Fitting a nanobody to a Nudix hydrolase surface

The target, from a Nudix hydrolase domain-containing protein: MSKEVRVGVAAVILREGRVLLGERIGSHGANTWATPGGHLELGESIEQCATRETLEETGLTVDSFEKLTFTNDIFAKEGKHYVTLFVVATCLNGEPEVTEPHKCKQWKWFELDELPEPLFLPLTNLLKDSVSLSAFI

The starting binder, a 116-residue nanobody: QLQLVESGGGLVQAGGSMRLSCAASGTGGIISMGWHRQAPGKQRELVAKIVFEAIKYDDSVKGRFTISRDNTKNTVYLQMNSLKVEDTAVYYCAAKLVKNMRETYWGQGTQVTVSS

Computed backbone of the complex, before any changes:
Amino acid sequence: MSKEVRVGVAAVILREGRVLLGERIGSHGANTWATPGGHLELGESIEQCATRETLEETGLTVDSFEKLTFTNDIFAKEGKHYVTLFVVATCLNGEPEVTEPHKCKQWKWFELDELPEPLFLPLTNLLKDSVSLSAFI
Amino acid sequence: QLQLVESGGGLVQAGGSMRLSCAASGTGGIISMGWHRQAPGKQRELVAKIVFEAIKYDDSVKGRFTISRDNTKNTVYLQMNSLKVEDTAVYYCAAKLVKNMRETYWGQGTQVTVSS
């Protein structure tokens, strides 16, 4: 178990009823599908983190993130613990690129009602939460 | 469990209009709601659906049918204008839950018959 709880930011990027997910490699949750995201850095806002990580990982510029919710994510097998802050935005233009091929195998747009398996734990926990996604519809 | 109740079907002359509604009750967040139809001897096919804010229509109904949603009532509507004999079918409400997207919940169906 990690000696500390870390804070992650997850960028839920929507386009015409679809969400952008990438296939993770090389770290905890390898071979699962996750949103763009990363660690919250000292002095940046949650939205700035989402914008930065999205650009770094996909090449997309998205600056309209709004706060959605958070999850408490315990990766027992890997001995890691994150609180994940979810933010959401709509991105109508541009196609994602694999900018960090040692961390992500591919990016794809998935219908929100037909998500791939398996999902990265924080995203699974988001979907299990009683918080309805209809709050931002 | 999610339950879907359709209403509004019946007999209408070609060129006429009809409105279907489907109310959802049960637990869990709904990710999508929509309508499918099944004509005699044919497979059930998508007519229209709403996934979040995104609306999708089958090409055969674009410009004639309008799907809408009342989130306060968990109700979806299908306004059908300029009806054709070919629109004759049993219309089924369909929904998926956030927590179980592999499973589609279906209503009992409502008959729409378009006479010439």
């Amino acid at each position: 178990m990690s000696k500390e709880v870390r804070v992650g930011v997850a960028a839920v990027i929507l386009r015409e009823g679809r969400v952008l997910l990438g296939e993770r490699i090389g770290s905890h949750g390898a071979n699962t599908w996750a949103t763009p995201g990363g660690h919250l850095e000292l002095g940046e806002s949650i939205e700035q983190c989402a914008t930065r990580e999205t650009l770094e990982e996909t090449g997309l510029t998205v600056d309209s993130f709004e706060k959605l919710t958070f999850t408490n994510d315990i990766f027992a097998k890997e001995g890691k613990h994150y609180v994940t802050l979810f933010v959401v935005a709509t991105c109508l233009n541009g196609e994602p690129e694999v900018t960090e091929p040692h961390k992500c195998k591919q990016w794809k747009w998935f219908e929100l009602d037909e998500l791939p398996e398996p999902l990265f734990l924080p995203l699974t926990n988001l979907l299990k939460d009683s918080v309805s996604l209809s709050a931002f519809i | 469990q999610l339950q879907l109740v359709e209403s509004g079907g019946g007999l209408v002359q070609a060129g006429g209009s009809m409105r279907l509604s489907c109310a959802a009750s049960g637990t869990g967040g709904i990710i999508s709601m929509g309508w499918h139809r099944q004509a005699p001897g044919k497979q059930r096919e998508l007519v229209a659906k709403i996934v979040f804010e995104a609306i999708k229509y089958d090409d055969s109904v674009k410009g004639r049918f309008t799907i809408s949603r009342d989130n306060t009532k968990n109700t979806v509507y299908l306004q059908m204008n300029s009806l054709k004999v070919e629109d004759t079918a049993v219309y089924y409400c369909a929904a998926k839950l956030v927590k179980n997207m592999r499973e589609t919940y279906w209503g009992q169906g409502t008959q729409v018959t378009v006479s010439s």

The site consists mostly of target loops: E16 and G17, E111 through L115, and S130 through I137. Helical residues L126, L127 and K128 and strand residues L14, L68 and V88 complete it. Numbering runs sequentially along each chain, with no antibody scheme, and every change is made to the binder.

All the structures and outcomes here are computed, and none has been measured. The starting sequence, which has no reliable pose on the target, is the first working design.

1. Q: What does G29→P/A54→V do? A: Predicted binding is essentially unchanged. Proline stiffens CDR1 and valine adds hydrophobic bulk to CDR2, but the nanobody still has no dependable placement, so there are no contacts to interpret. Neither change is kept.

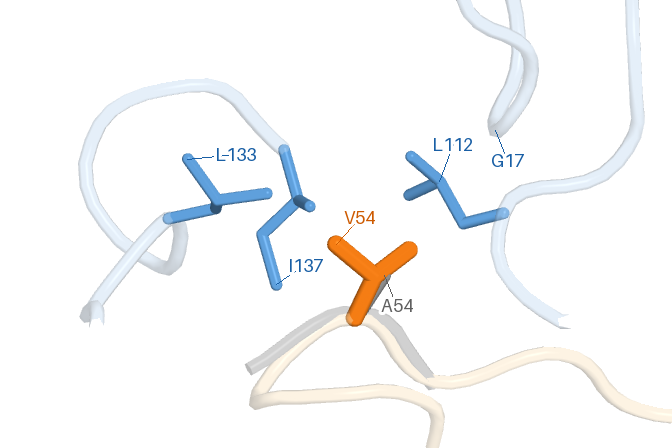
A54→V in an overlay near target G17, L112, L133 and I137, with the old side chain gray, the new one orange and target residues blue. Each close-up shows one of several predicted models, with close polar atoms joined by dashes; the discussion ignores those that don't recur across predictions.

2. Q: How does K99→D in CDR3 fare? A: The predicted effect is neutral. The pose is uncertain with either charge at this position, and the starting sequence remains the working design.

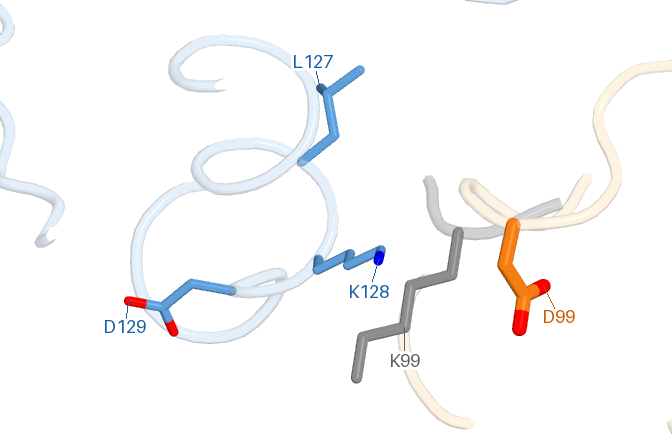
K99→D with target L127, K128 and D129.

3. Q: What about E53→I/A54→V in CDR2? A: This candidate is predicted to strengthen binding greatly and becomes the working design. A clear pose emerges, with I53 against target L68 and V54 against target L112. Trading a charged side chain for a hydrophobic one plausibly suits these leucines. V54 did not help alongside P29 in candidate 1, which points toward I53, though both changes may be needed.

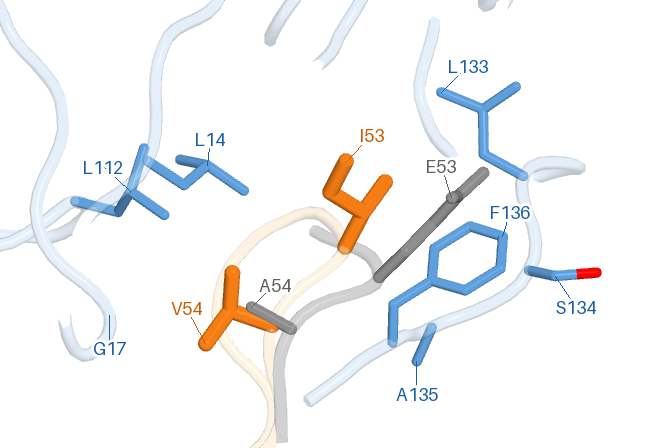
E53→I/A54→V in an overlay near target L14, L112, L133 and F136.

4. Q: What follows from V54→D/K56→Q, both in CDR2? A: The pair is expected to reduce affinity and is set aside. D54 still meets target L112, but puts a charge against a nonpolar side chain. K56 rests on target G17 and forms a salt bridge with target E111, whereas Q56 only grazes them. Either change could account for the loss.

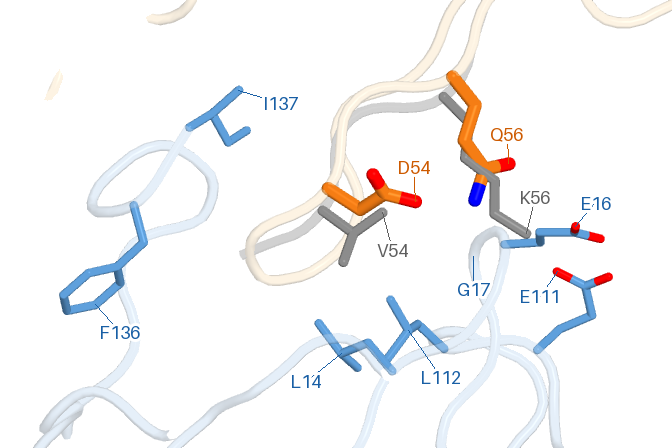
V54→D/K56→Q with target G17, E111 and L112.

5. Q: How does CDR2 respond to V51→I/I53→L? A: The predicted effect is strongly negative, so the working design stands. V51 normally sits against target L112 and D113, and I53 against target L68, but this candidate has no reliable pose. Since both changes preserve hydrophobicity, size or shape probably matters at one or both positions.

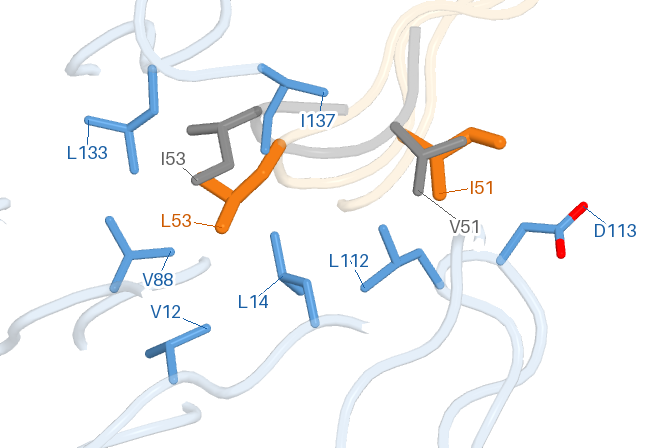
V51→I/I53→L with target V88, L112, D113 and L133.

6. Q: What does G29→P do by itself in the working design? A: It is expected to enhance affinity and is carried forward. In CDR1, G29 has no consistent partner, while P29 leans on target K128. Binder framework residue R69 also gains a hydrogen bond to the backbone of target L133. Proline offers a nonpolar ring and restricts the loop, benefits that may have needed a pose that candidate 1 lacked.

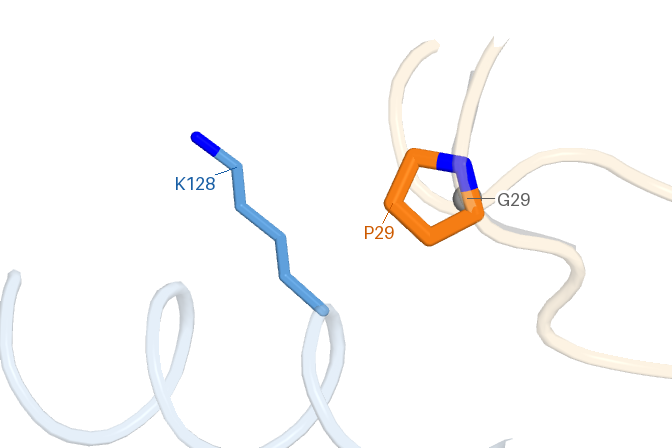
G29→P beside target K128.

7. Q: What happens with F52→N/M101→K? A: Binding is predicted to weaken sharply, and both changes are dropped. F52 in CDR2 nestles among target L112, L126, L127, S130 and L133, while M101 in CDR3 lies against target D113 and L115. With the polar replacements, the nanobody can no longer be placed with confidence. Lost hydrophobic packing is a likely cause, though the two effects cannot be separated.

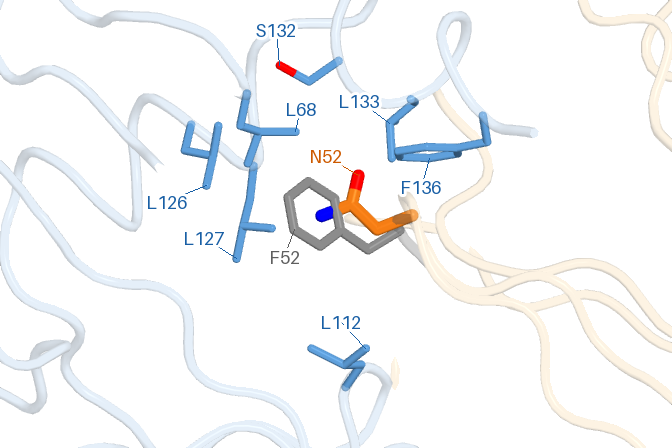
F52→N among target L112, L126, L127 and L133.

8. Q: Where does G28→F/V51→T land? A: It scores below the working design and is not kept. Position 28 in CDR1 makes no lasting target contact either way. In CDR2, T51 retains valine's contact with target L112 but loses D113. Binder I31 leaves target L127, I53 trades target L133 for L14 and L112, and V54 gains target L14. Threonine's hydroxyl may unsettle the packing, but the bulky F28 could also contribute.

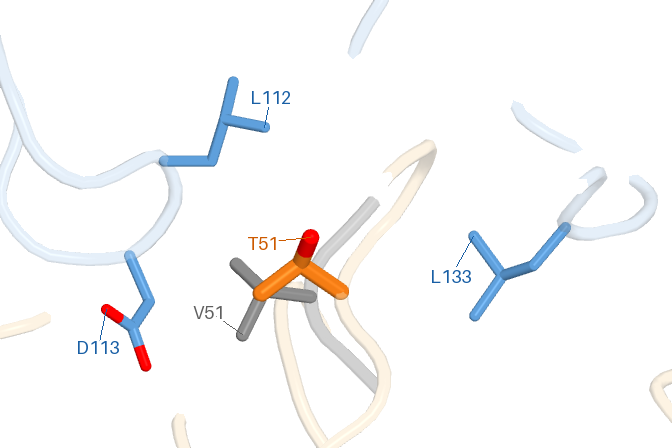
V51→T with target L112, D113 and L133.

9. Q: What is the effect of V54→S? A: A large drop in affinity is predicted, so valine stays. Where V54 packs against target L112, serine only brushes L112 and L14. Binder I53 gains target L14 but loses L133 and its backbone hydrogen bond to F136, and binder I31 loses target L127. A nonpolar side chain at 54 appears to support the surrounding contacts too.

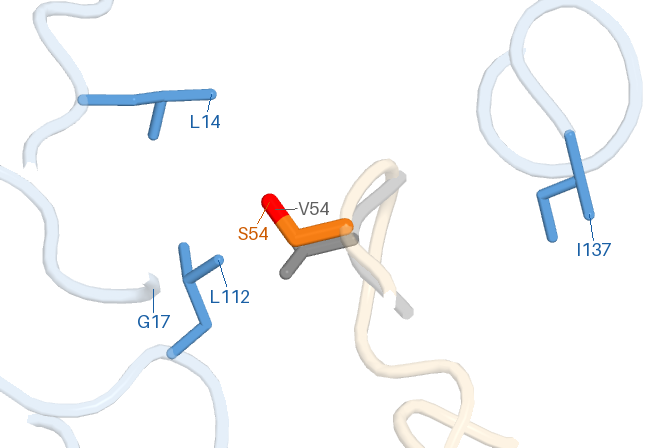
V54→S with target L14, G17, L112 and I137.

10. Q: How does I53→Q compare? A: It scores far below the working design and is discarded. I53 touches target L68, L133 and F136, with backbone hydrogen bonds to F136 and I137. Glutamine keeps the I137 bond, but lies against target S134 and I137 and hydrogen-bonds to the S134 backbone. The pose shifts: binder K49 gains a salt bridge to target E111, while binder P29, I31 and F52 lose target K128, L127 and L112, respectively. The new polar contacts apparently cannot replace the hydrophobic fit.

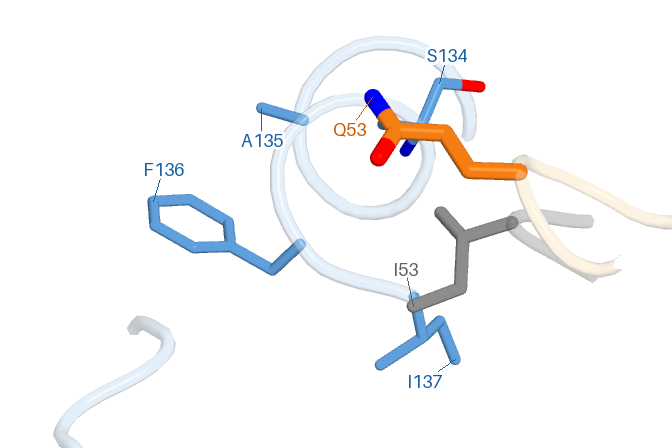
I53→Q in an overlay near target S134, A135, F136 and I137.

11. Q: What comes of K56→E? A: This change is expected to reduce affinity substantially, and lysine is retained. The salt bridge with target E111 gives way to two neighboring negative charges, and binder F52 loses contact with target L112. Repulsion on top of lost attraction is the likely explanation.

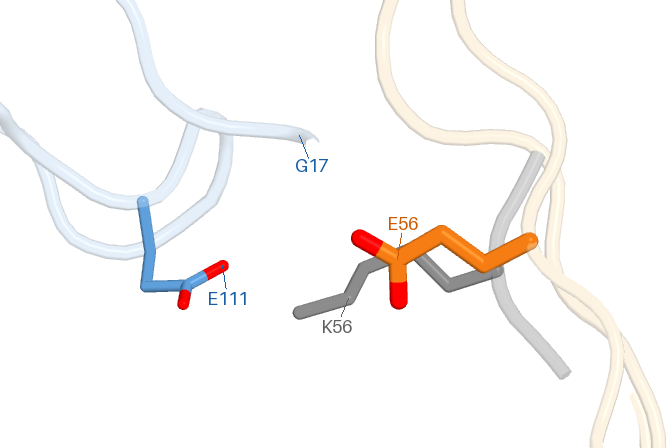
K56→E with target G17 and E111.

12. Q: And V51→R/I55→F in CDR2? A: Predicted binding is much weaker, leaving the working design as it is. V51 contacts target L112 and D113, and I55 contacts target A135, but the candidate yields no trustworthy pose. Both replacements are larger and may crowd the interface, even with acidic target residues near the arginine.

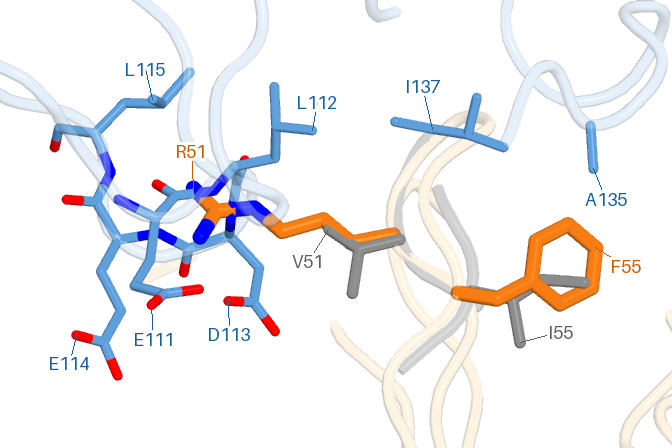
V51→R/I55→F in an overlay near target L112, D113, A135 and I137.

13. Q: What does I53→L do alone? A: The predicted effect is negative, and isoleucine stays. Leucine still reaches target L68 and L133, but loses the packing against F136 and the backbone bonds to F136 and I137. Binder R69 also loses its bond to target L133. Isoleucine's branch close to the backbone may help align the loop. The steeper fall in candidate 5 suggests that V51→I added harm, although that candidate also lacked P29.

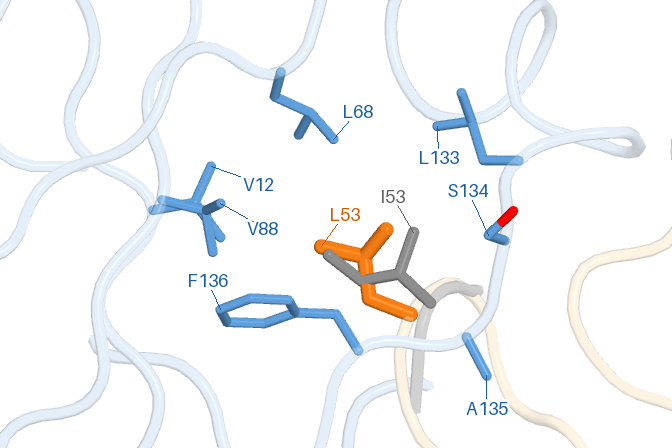
I53→L with target L68, V88, L133 and F136.

14. Q: How does G28→V/K99→D turn out? A: It is predicted to strengthen binding, and both changes join the working design. V28 in CDR1, like glycine, has no regular target partner. In CDR3, K99 has none either, but D99 forms a salt bridge with target K128. That pairing is the likelier source of the gain, though an indirect effect of V28 is possible. In candidate 2, D99 presumably had no settled interface to reinforce.

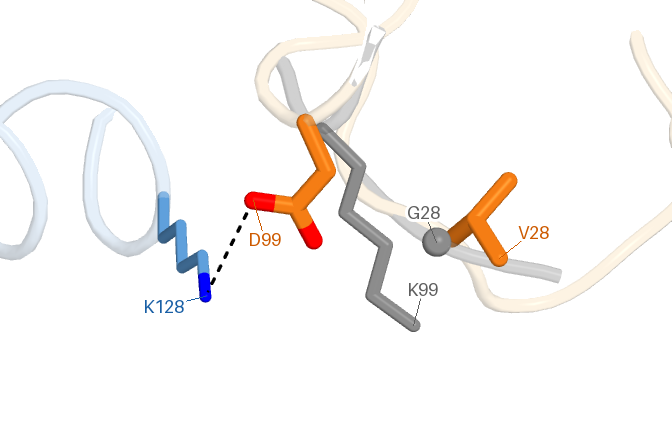
G28→V/K99→D with target K128.

15. Q: What results from S32→A/D99→G? A: The candidate scores below the working design and is not adopted. S32 in CDR1 packs against and hydrogen-bonds to target D113, which alanine, lacking the hydroxyl, hardly reaches. G99 gives up the bridge to target K128. Binder K96 switches its salt bridge from target E114 to D113, binder I31 loses target D113, and binder R69 gains target V131. Either lost polar contact at the changed positions could explain the decline.

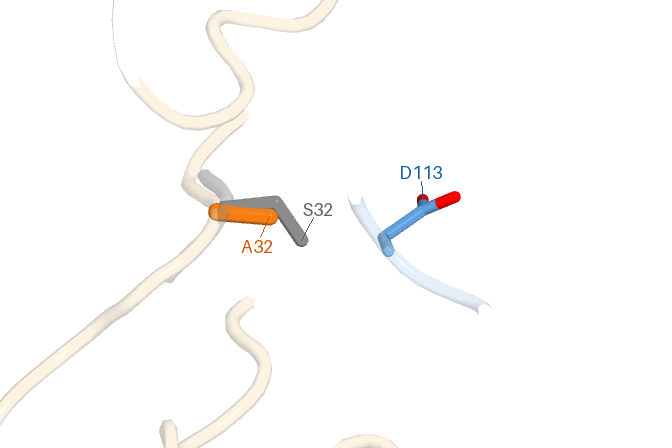
S32→A beside target D113.

The best design overall is candidate 14, carrying G28→V/G29→P/E53→I/A54→V/K99→D. It has a confidently modelled interface and is predicted to bind far better than the start.

Its sequence: QLQLVESGGGLVQAGGSMRLSCAASGTVPIISMGWHRQAPGKQRELVAKIVFIVIKYDDSVKGRFTISRDNTKNTVYLQMNSLKVEDTAVYYCAAKLVDNMRETYWGQGTQVTVSS

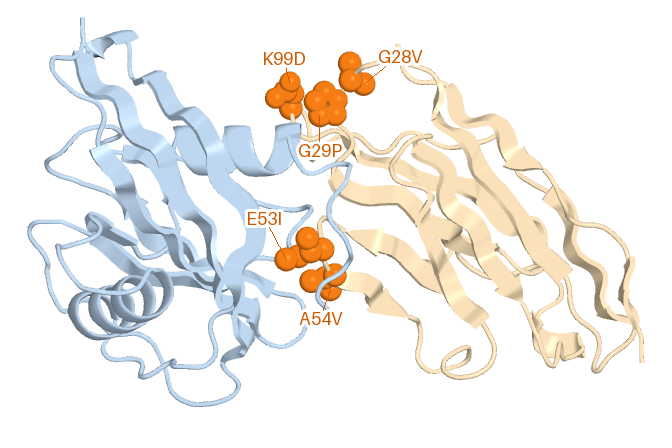
The final complex, with the target pale blue, the binder pale orange and side chains that differ from the start as orange spheres.

For this target, the predictions favor a closely fitted hydrophobic CDR2. Aromatic F52 sits among the target's leucines, compact V51 and V54 meet target L112, and I55 lies against target A135 and I137. At 53, isoleucine is preferred to leucine or glutamine, combining nonpolar packing with backbone hydrogen bonds to the target's C-terminus.

Around that core, they favor complementary charges: binder K56, K49 and K96 opposite target E111, D113 and E114, and binder D99 opposite target K128. Binder S32 offers a hydroxyl to target D113, framework R69 and N71 hydrogen-bond to the target backbone, and binder P29, I31, V98 and M101 add packing. The predictions argue against polar replacements in the hydrophobic core, extra bulk at 51 and 55 together, an acid facing target E111, and removing the polar side chains at 32 and 99 together.